Researcher: The target is a bacterial nucleotidyltransferase domain protein. Where does the binder sit on it?

Modeller: The site is mostly helical surface, together with a short stretch of strand and nearby loops. All structures and binding outcomes here are computed predictions, not experimental measurements.

Researcher: The target sequence is: MSRTALELTTEEWRAYRPIQKPSEPQAEERFGQAWEIACRAARLLRERFGATRVVIFGSLAHRTRFHPWSDIDLAAWGIPAAQFYRAVAAVTGLTPDFEVSLVDPEGCRPAVQESIEREGVDL

The starting design, a 64-residue helical minibinder, is: MSAEEELAEELRRLVEEQAGNLTQETMERYVDLIEEKLDDPAKRRRSFELMLEMVREVNRRRRQ

Backbone model:
């Protein structure tokens, strides 16, 4: 005979948790903030560092994989190799609220290159 | 004192002066200092990575 939810012990109840939570207002707000920061980063990379293409990838590219503390993952083309870690410093300094990662698509690992190609969103 | 040790000490001082909030301008100036003090690409990379890790650690603690 199956038990109802009211007959579960406290420990059984705690073990039963939804795998997926509904969207929270904080998560939606942070998703919008993350996209705003990414757009500011793309503008900075183009205007100051000569980037010809900037792409978001990773969890920010897929709303369903984004969580409130997700990183902002960017790739940029056209930045001279000698200037690249200056570009990283500049975007890292845009905000303390998110961790911004910038990768060079021509020098990153194959798995990262595939992620950028498969799921990247141009900015 | 080695150039890498001098750079690490300067980074620590800058973080203290700005109460852990390295500005974009300060980080870019520190990158200039790295390139001025070091010629070896591997040493430059280590110093740059130290700066990034320190900034990111401070920011993570602030978010908690």
């Amino acid at each position: 005979m199956s038990r109802t939810a009211l007959e579960l012990t406290t420990e059984e109840w705690r073990a039963y948790r939804p795998i997926q939570k509904p969207s929270e207002p904080q998560a939606e707000e942070r998703f919008g903030q993350a996209w705003e920061i990414a757009c500011r980063a793309a503008r900075l990379l183009r205007e100051r560092f000569g980037a010809t293409r900037v792409v978001i990838f990773g969890s920010l590219a897929h709303r369903t994989r984004f969580h409130p503390w997700s990183d902002i993952d960017l790739a940029a083309w056209g930045i001279p190799a000698a200037q690249f870690y200056r570009a990283v410093a500049a975007v890292t300094g845009l905000t303390p609220d998110f961790e911004v990662s910038l990768v060079d698509p021509e020098g990153c690992r194959p798995a990262v290159q595939e992620s950028i190609e498969r799921e990247g969103v141009d900015l | 004192m080695s150039a890498e040790e001098e750079l690490a000490e300067e980074l620590r001082r800058l973080v203290e002066e700005q109460a852990g909030n390295l500005t974009q301008e300060t980080m870019e100036r520190y990158v200039d200092l790295i390139e001025e003090k070091l010629d070896d690409p591997a040493k430059r990379r280590r110093s740059f990575e130290l700066m990034l890790e320190m900034v990111r650690e401070v920011n993570r603690r602030r978010r908690q």

Each mutant is compared with the template, meaning the best design so far. What does Phe48Leu do to the starting binder?

Modeller: Phe48, on the binder's third helix, rests against target Tyr85 and Val88. The mutant is predicted to bind worse. It has no reliable placement on the target, but leucine may be too small to cover what the ring covers.

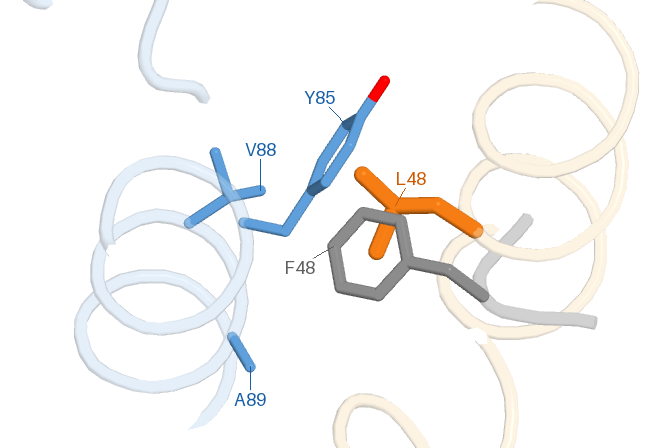
Phe48Leu near target Tyr85, Val88 and Ala89, with the old side chain gray, the new one orange and target residues blue. Each close-up shows one of several predicted models, with close polar atoms joined by dashes; the description keeps to bonds found in a majority of the models.

Researcher: What about Met27Lys, on the second helix?

Modeller: Met27 lies against target Thr92. This mutant scores far below the template. Its pose is uncertain, so I can only infer that a charge is costly where the two surfaces meet and exclude water.

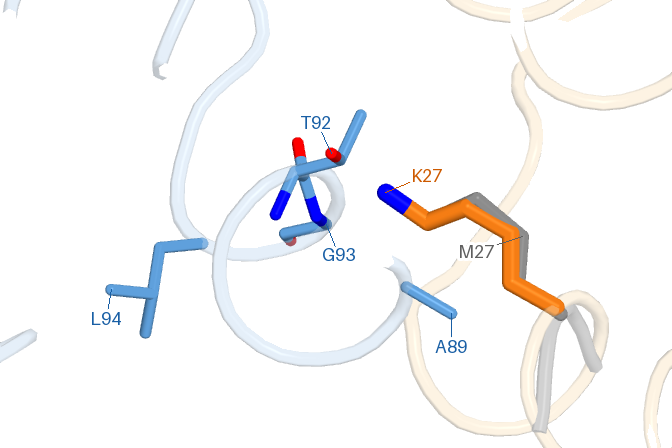
Met27Lys laid onto the template's pose, with target Ala89, Thr92, Gly93 and Leu94.

Researcher: And the opposite charge, Met27Glu?

Modeller: It replaces the same contact with target Thr92 and gives a poorer predicted binder, again without a dependable pose. Since both charges lose ground, the position probably prefers a nonpolar side chain.

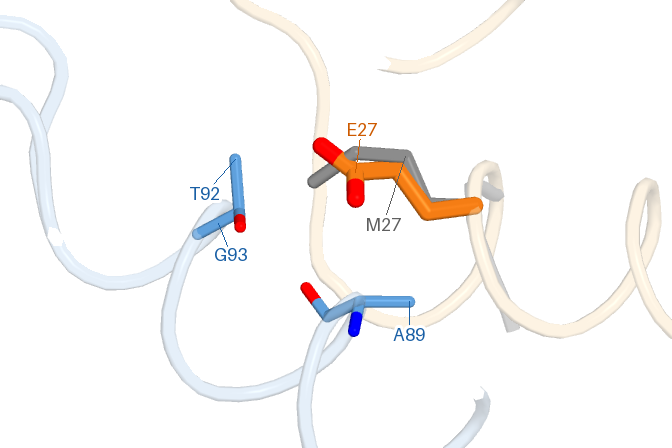
Met27Glu laid onto the template's pose, with target Ala89, Thr92 and Gly93.

Researcher: How do Leu52Glu and Arg60Pro fare together?

Modeller: Both are on the third helix, where Leu52 touches target Val88 and Thr92, and Arg60 forms a salt bridge with target Glu99. The pair is predicted to bind far worse, and no clear pose emerges. Glutamate may bury a charge and proline may distort the helix, but their effects cannot be separated here.

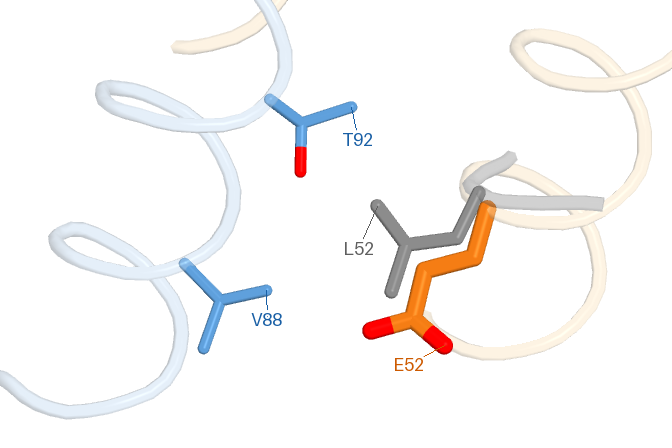
Leu52Glu laid onto the template's pose, with target Val88 and Thr92.

Researcher: What happens with Phe48Trp plus Arg56Tyr?

Modeller: Phe48 meets target Tyr85 and Val88. Farther along that helix, Arg56 pairs with target Glu99 and hydrogen-bonds to the backbone of target Val100. The mutant scores far below the template and cannot be placed reliably. Crowding by tryptophan, loss of arginine's polar contacts, or both could be responsible.

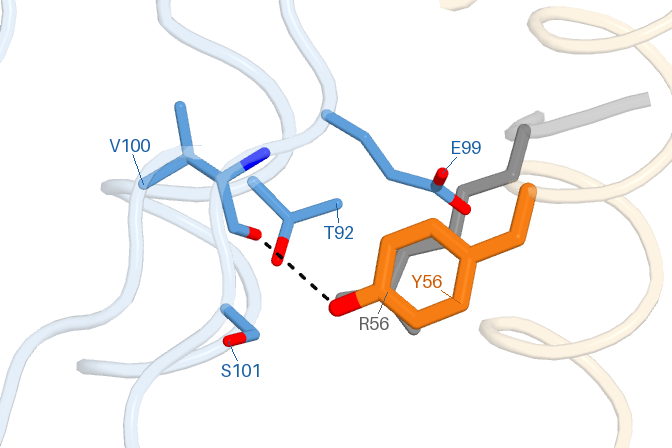
Arg56Tyr with target Thr92, Glu99, Val100 and Ser101.

Researcher: And Phe48Pro?

Modeller: This also removes the ring beside target Tyr85 and Val88, and the mutant is predicted to bind worse. Its pose is unresolved. Proline offers less surface and lacks the backbone hydrogen that helices use for bonding, and either could matter.

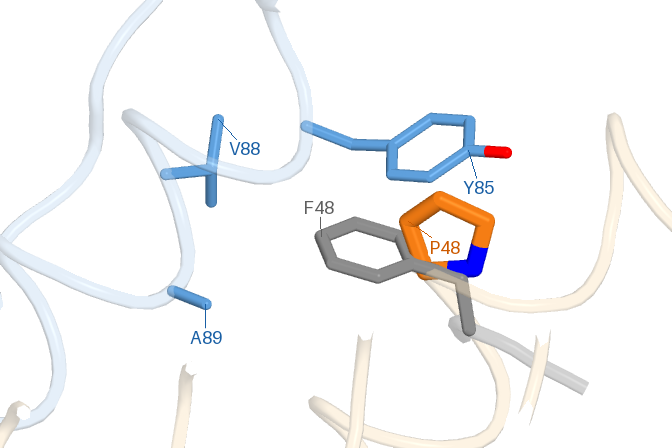
Phe48Pro laid onto the template's pose, with target Tyr85, Val88 and Ala89.

Researcher: On the second helix, what about Val31Gln with Glu35Tyr?

Modeller: Val31 nestles against target Tyr85 and Arg86. Glu35 touches and hydrogen-bonds to that tyrosine and forms a salt bridge with that arginine. The double mutant is a far poorer predicted binder. It has no trustworthy pose, and this result alone cannot assign the loss to either substitution.

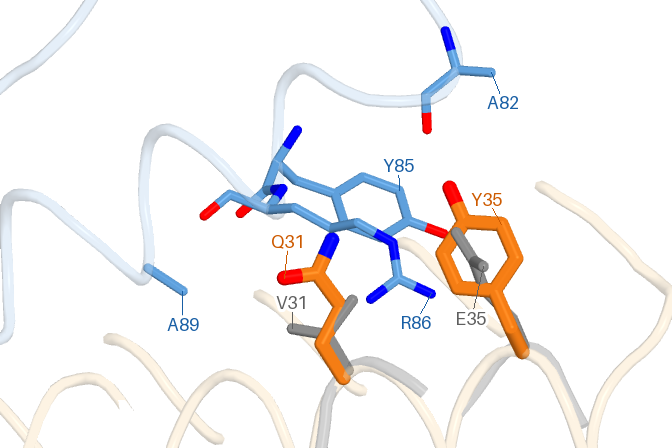
Val31Gln and Glu35Tyr laid onto the template's pose, with target Ala82, Tyr85, Arg86 and Ala89.

Researcher: What does Glu35Tyr do alone?

Modeller: It gives up the same glutamate contacts with target Tyr85 and Arg86 while keeping binder Val31. The mutant scores above the starting design and becomes the template. Tyr35 leans on target Tyr85, and binder Glu28 gains contact with target Ala90. Aromatic packing seems to outweigh the lost polar bonds. This also points to Val31Gln as the double mutant's problem, perhaps because it puts a longer, polar group in a snug spot.

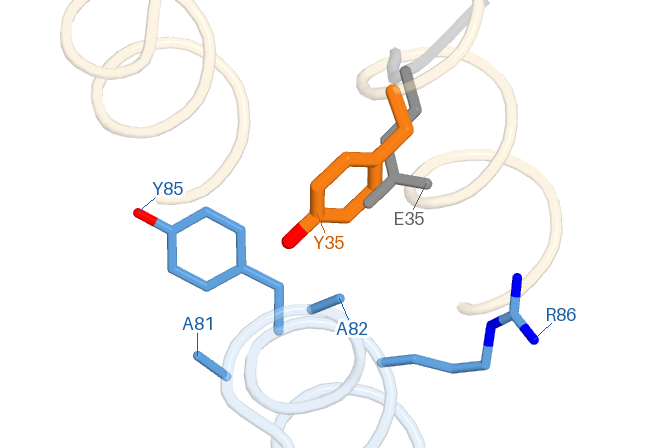
Glu35Tyr with target Ala81, Ala82, Tyr85 and Arg86.

Researcher: With Tyr35 in place, how does Thr23Asn fare?

Modeller: Thr23 sits in a binder loop and makes no lasting contact with the target. The mutant scores below the template. Asparagine makes none either, so the contacts do not explain the drop.

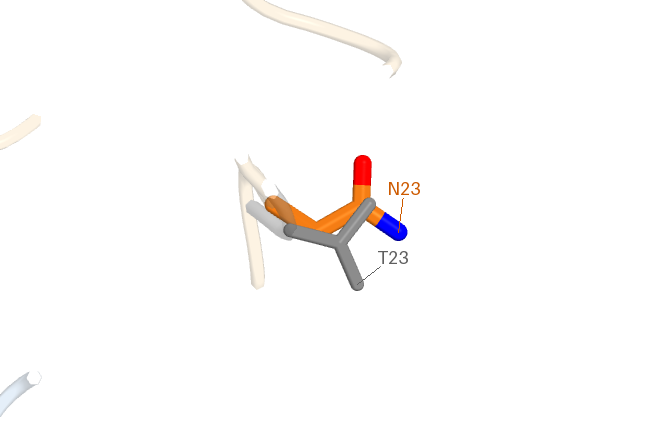
Thr23Asn, with no target residue close enough to be drawn.

Researcher: What about Met27Leu together with Arg60His?

Modeller: Met27 touches target Thr92, and Arg60 pairs with target Glu99. This mutant is predicted to bind better, so both substitutions carry forward. Leu27 reaches target Ala89 as well as Thr92, while His60 has no consistent partner.

The binder also shifts. Its Met51 now meets target Ala89 and its Val55 meets target Thr92. In exchange, Arg56 loses its hydrogen bond to the backbone of target Val100, Asn59 leaves target Pro96, and Arg63 loses a hydrogen bond to that proline's backbone. The added nonpolar contact may outweigh these losses, though this mutant alone credits neither substitution.

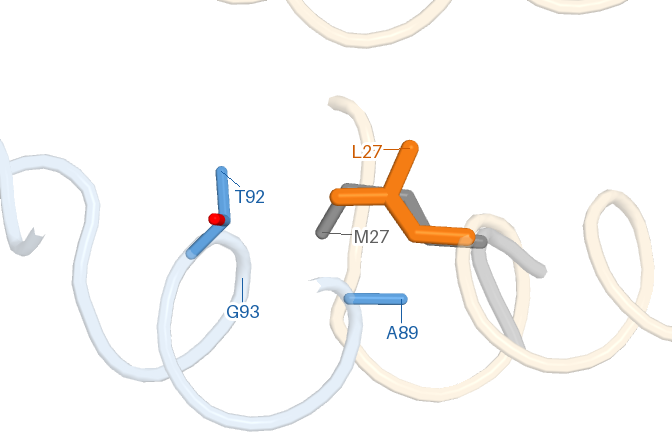
Met27Leu with target Ala89, Thr92 and Gly93.

Researcher: And Leu52Met on that template?

Modeller: Here Leu52 contacts target Val88. Predicted binding is about the same, so leucine stays. Met52 touches both target Val88 and Thr92, but binder Met51 loses target Ala89 and binder Arg63 loses target Trp69. The gain and losses may simply cancel.

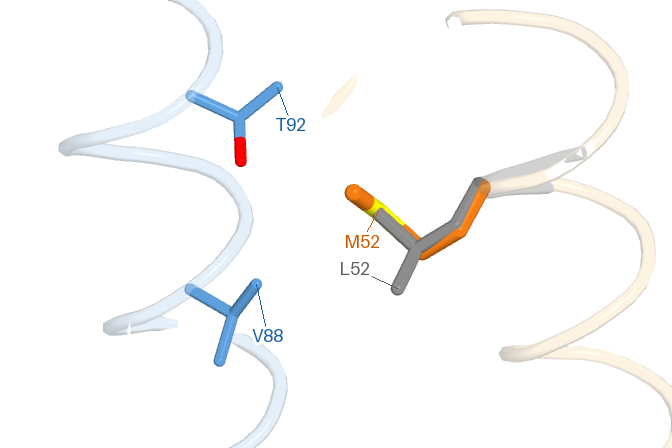
Leu52Met with target Val88 and Thr92, the old binder laid onto the new pose.

Researcher: What does the neighboring substitution Met51Tyr do?

Modeller: Met51 sits against target Ala89. The mutant is predicted to bind far worse. Tyr51 keeps that contact and hydrogen-bonds to target Thr92, but the binder moves. Its Val31 gains target Ala89, and its Tyr35 gains target Ala82 and a hydrogen bond to the backbone of target Tyr85. Meanwhile Leu27 comes away from target Ala89 and Thr92, and Leu52 from target Val88. The bulky ring probably displaces leucine contacts worth more than the new ones.

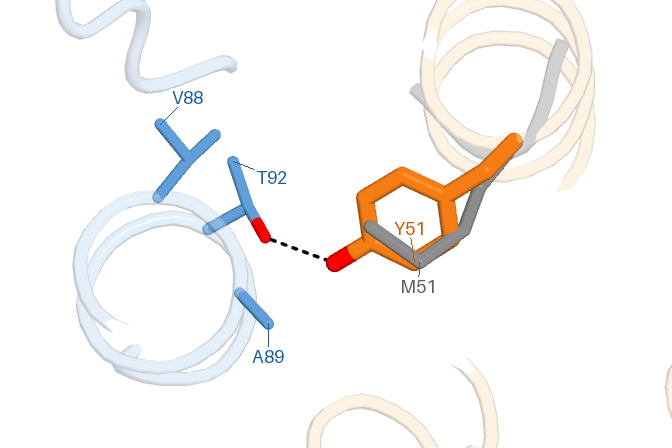
Met51Tyr with target Val88, Ala89 and Thr92, the old binder laid onto the new pose.

Researcher: What if Leu27Met restores the methionine while His60 stays?

Modeller: Leu27 spans target Ala89 and Thr92. The reversal scores far below the template. Met27 touches target Thr92 and Gly93 instead, and binder Met51 and Val55 lose their contacts with target Ala89 and Thr92. This isolates leucine's value: its compact, branched shape seems to seat the surrounding nonpolar residues too.

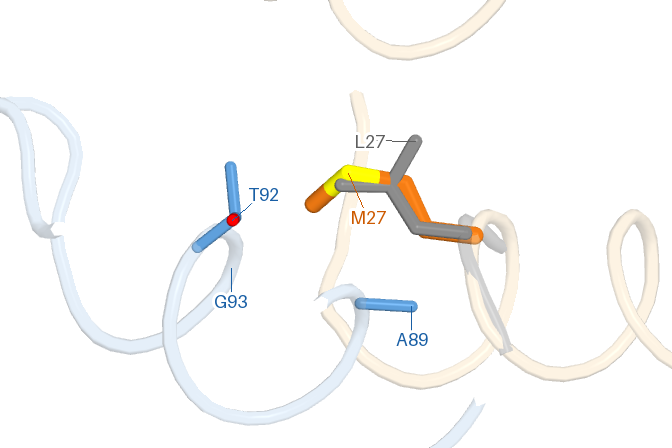
Leu27Met with target Ala89, Thr92 and Gly93.

Researcher: How about Arg44Trp, early in the binder's third helix?

Modeller: Arg44 only grazes target Tyr85. The mutant is a far poorer predicted binder. Tryptophan's contact is just as marginal, so the interface offers no clear explanation.

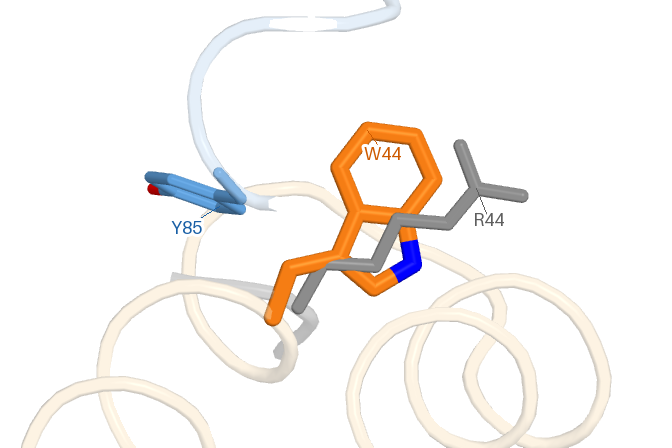
Arg44Trp with target Tyr85.

Researcher: And Arg63Phe, at the other end of that helix?

Modeller: Arg63 lies against target Trp69. The mutant scores about level with the template, which is kept. Phe63 meets target Asp97 instead, and binder Met51 loses target Ala89. This edge position may tolerate trading one partner for another.

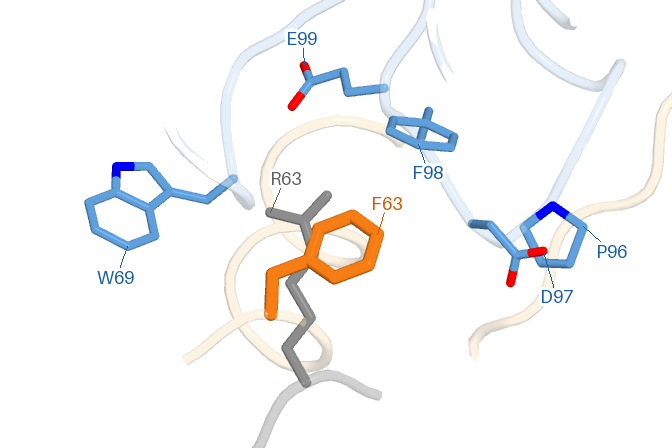
Arg63Phe with target Trp69, Pro96, Asp97, Phe98 and Glu99.

Researcher: What does Thr23Asn do now that the template carries Leu27 and His60?

Modeller: In this template, Thr23 just brushes target Gly93. The mutant is a better predicted binder and becomes the template. Asn23 remains at the fringe of target Gly93, while binder Glu28 gains a salt bridge with target Arg86. Because the same substitution loses on the earlier template, its effect appears to depend on context, perhaps through how the loop positions the second helix.

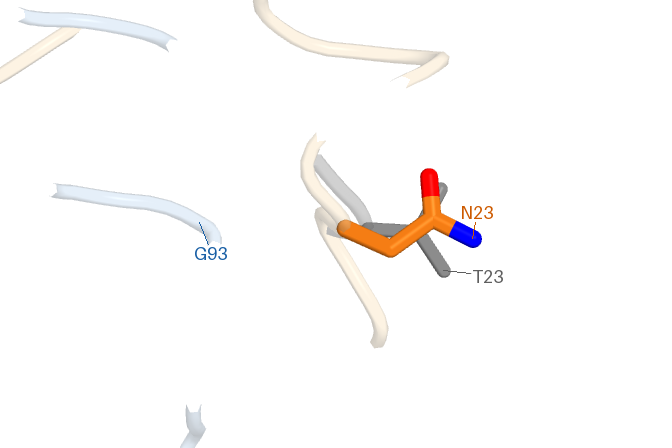
Thr23Asn with target Gly93.

Researcher: What about Glu6Arg, on the first helix?

Modeller: Glu6 has no regular contact with the target. The mutant scores above the template, and Arg6 carries forward. It has no target partner either, though binder Arg63 gains contact with target Asp97 and a hydrogen bond to the backbone of target Pro96, while binder Val55 loses target Thr92. An indirect effect of charge is possible, but the contacts do not settle the cause.

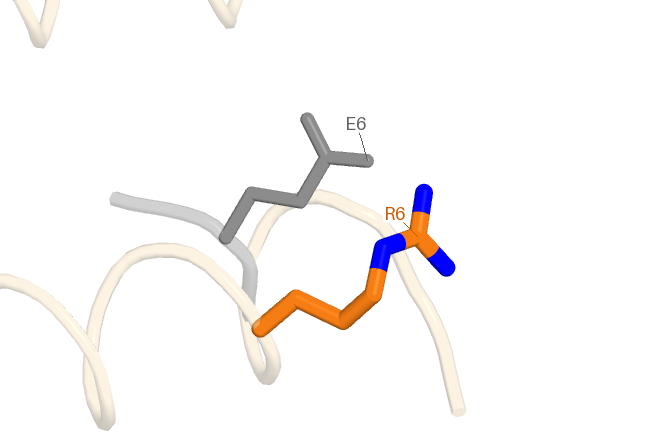
Glu6Arg, with no target residue close enough to be drawn.

Researcher: How does Glu28Phe fare?

Modeller: Glu28, on the second helix, forms salt bridges with target Arg48 and Arg86 and lies against target Arg86 and Ala90. The mutant is predicted to bind far worse, with no dependable pose. A neutral ring probably cannot replace a negative charge next to those arginines.

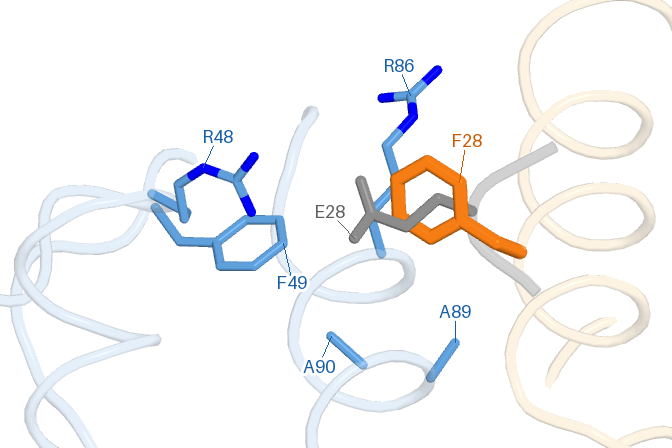
Glu28Phe with target Arg48, Phe49, Arg86, Ala89 and Ala90.

Researcher: And Leu52Ser?

Modeller: In this template Leu52 covers target Val88 and Thr92. Serine makes a far poorer predicted binder, whose placement is uncertain. A small polar group likely leaves that patch unfilled, which fits with the larger, nonpolar methionine being tolerated.

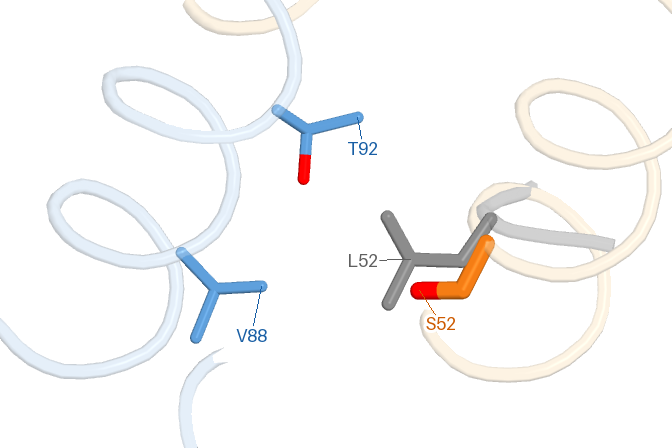
Leu52Ser laid onto the template's pose, with target Val88 and Thr92.

Researcher: Which design ranks best overall?

Modeller: The one carrying Glu6Arg, Thr23Asn, Met27Leu, Glu35Tyr and Arg60His. It is predicted to bind far better than the start, and its interface is modelled with confidence.

Its sequence is: MSAEERLAEELRRLVEEQAGNLNQETLERYVDLIYEKLDDPAKRRRSFELMLEMVREVNHRRRQ

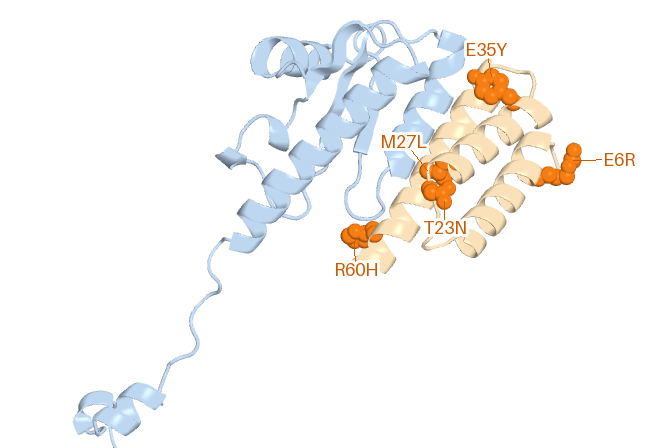
The whole final complex, with the target pale blue, the binder pale orange and side chains that differ from the start as orange spheres.

Researcher: So what does this target want from a binder?

Modeller: The predictions favor nonpolar side chains fitted against the target helix bearing Tyr85, Val88, Ala89 and Thr92. On the binder, that means leucine at 27, valine at 31, tyrosine at 35, phenylalanine at 48, and leucine or methionine at 52.

Beside that patch, they favor an acidic residue at binder position 28, facing target Arg48 and Arg86. Binder Asp32 also pairs with target Arg86, and binder Gln24 hydrogen-bonds to the backbone of target Ala90, though neither is varied here. Toward the edge, binder Arg56 meets target Glu99, and position 63 accepts arginine or phenylalanine.

Within the binder, the predictions disfavor charge at 27, serine at 52, and aromatic bulk at 28, 44 or 51. They also weigh against leucine or proline at 48, and probably glutamine at 31. Positions with little direct contact, such as 6 and 23, can still change predicted binding, so substitutions there are best judged on the template that will carry them.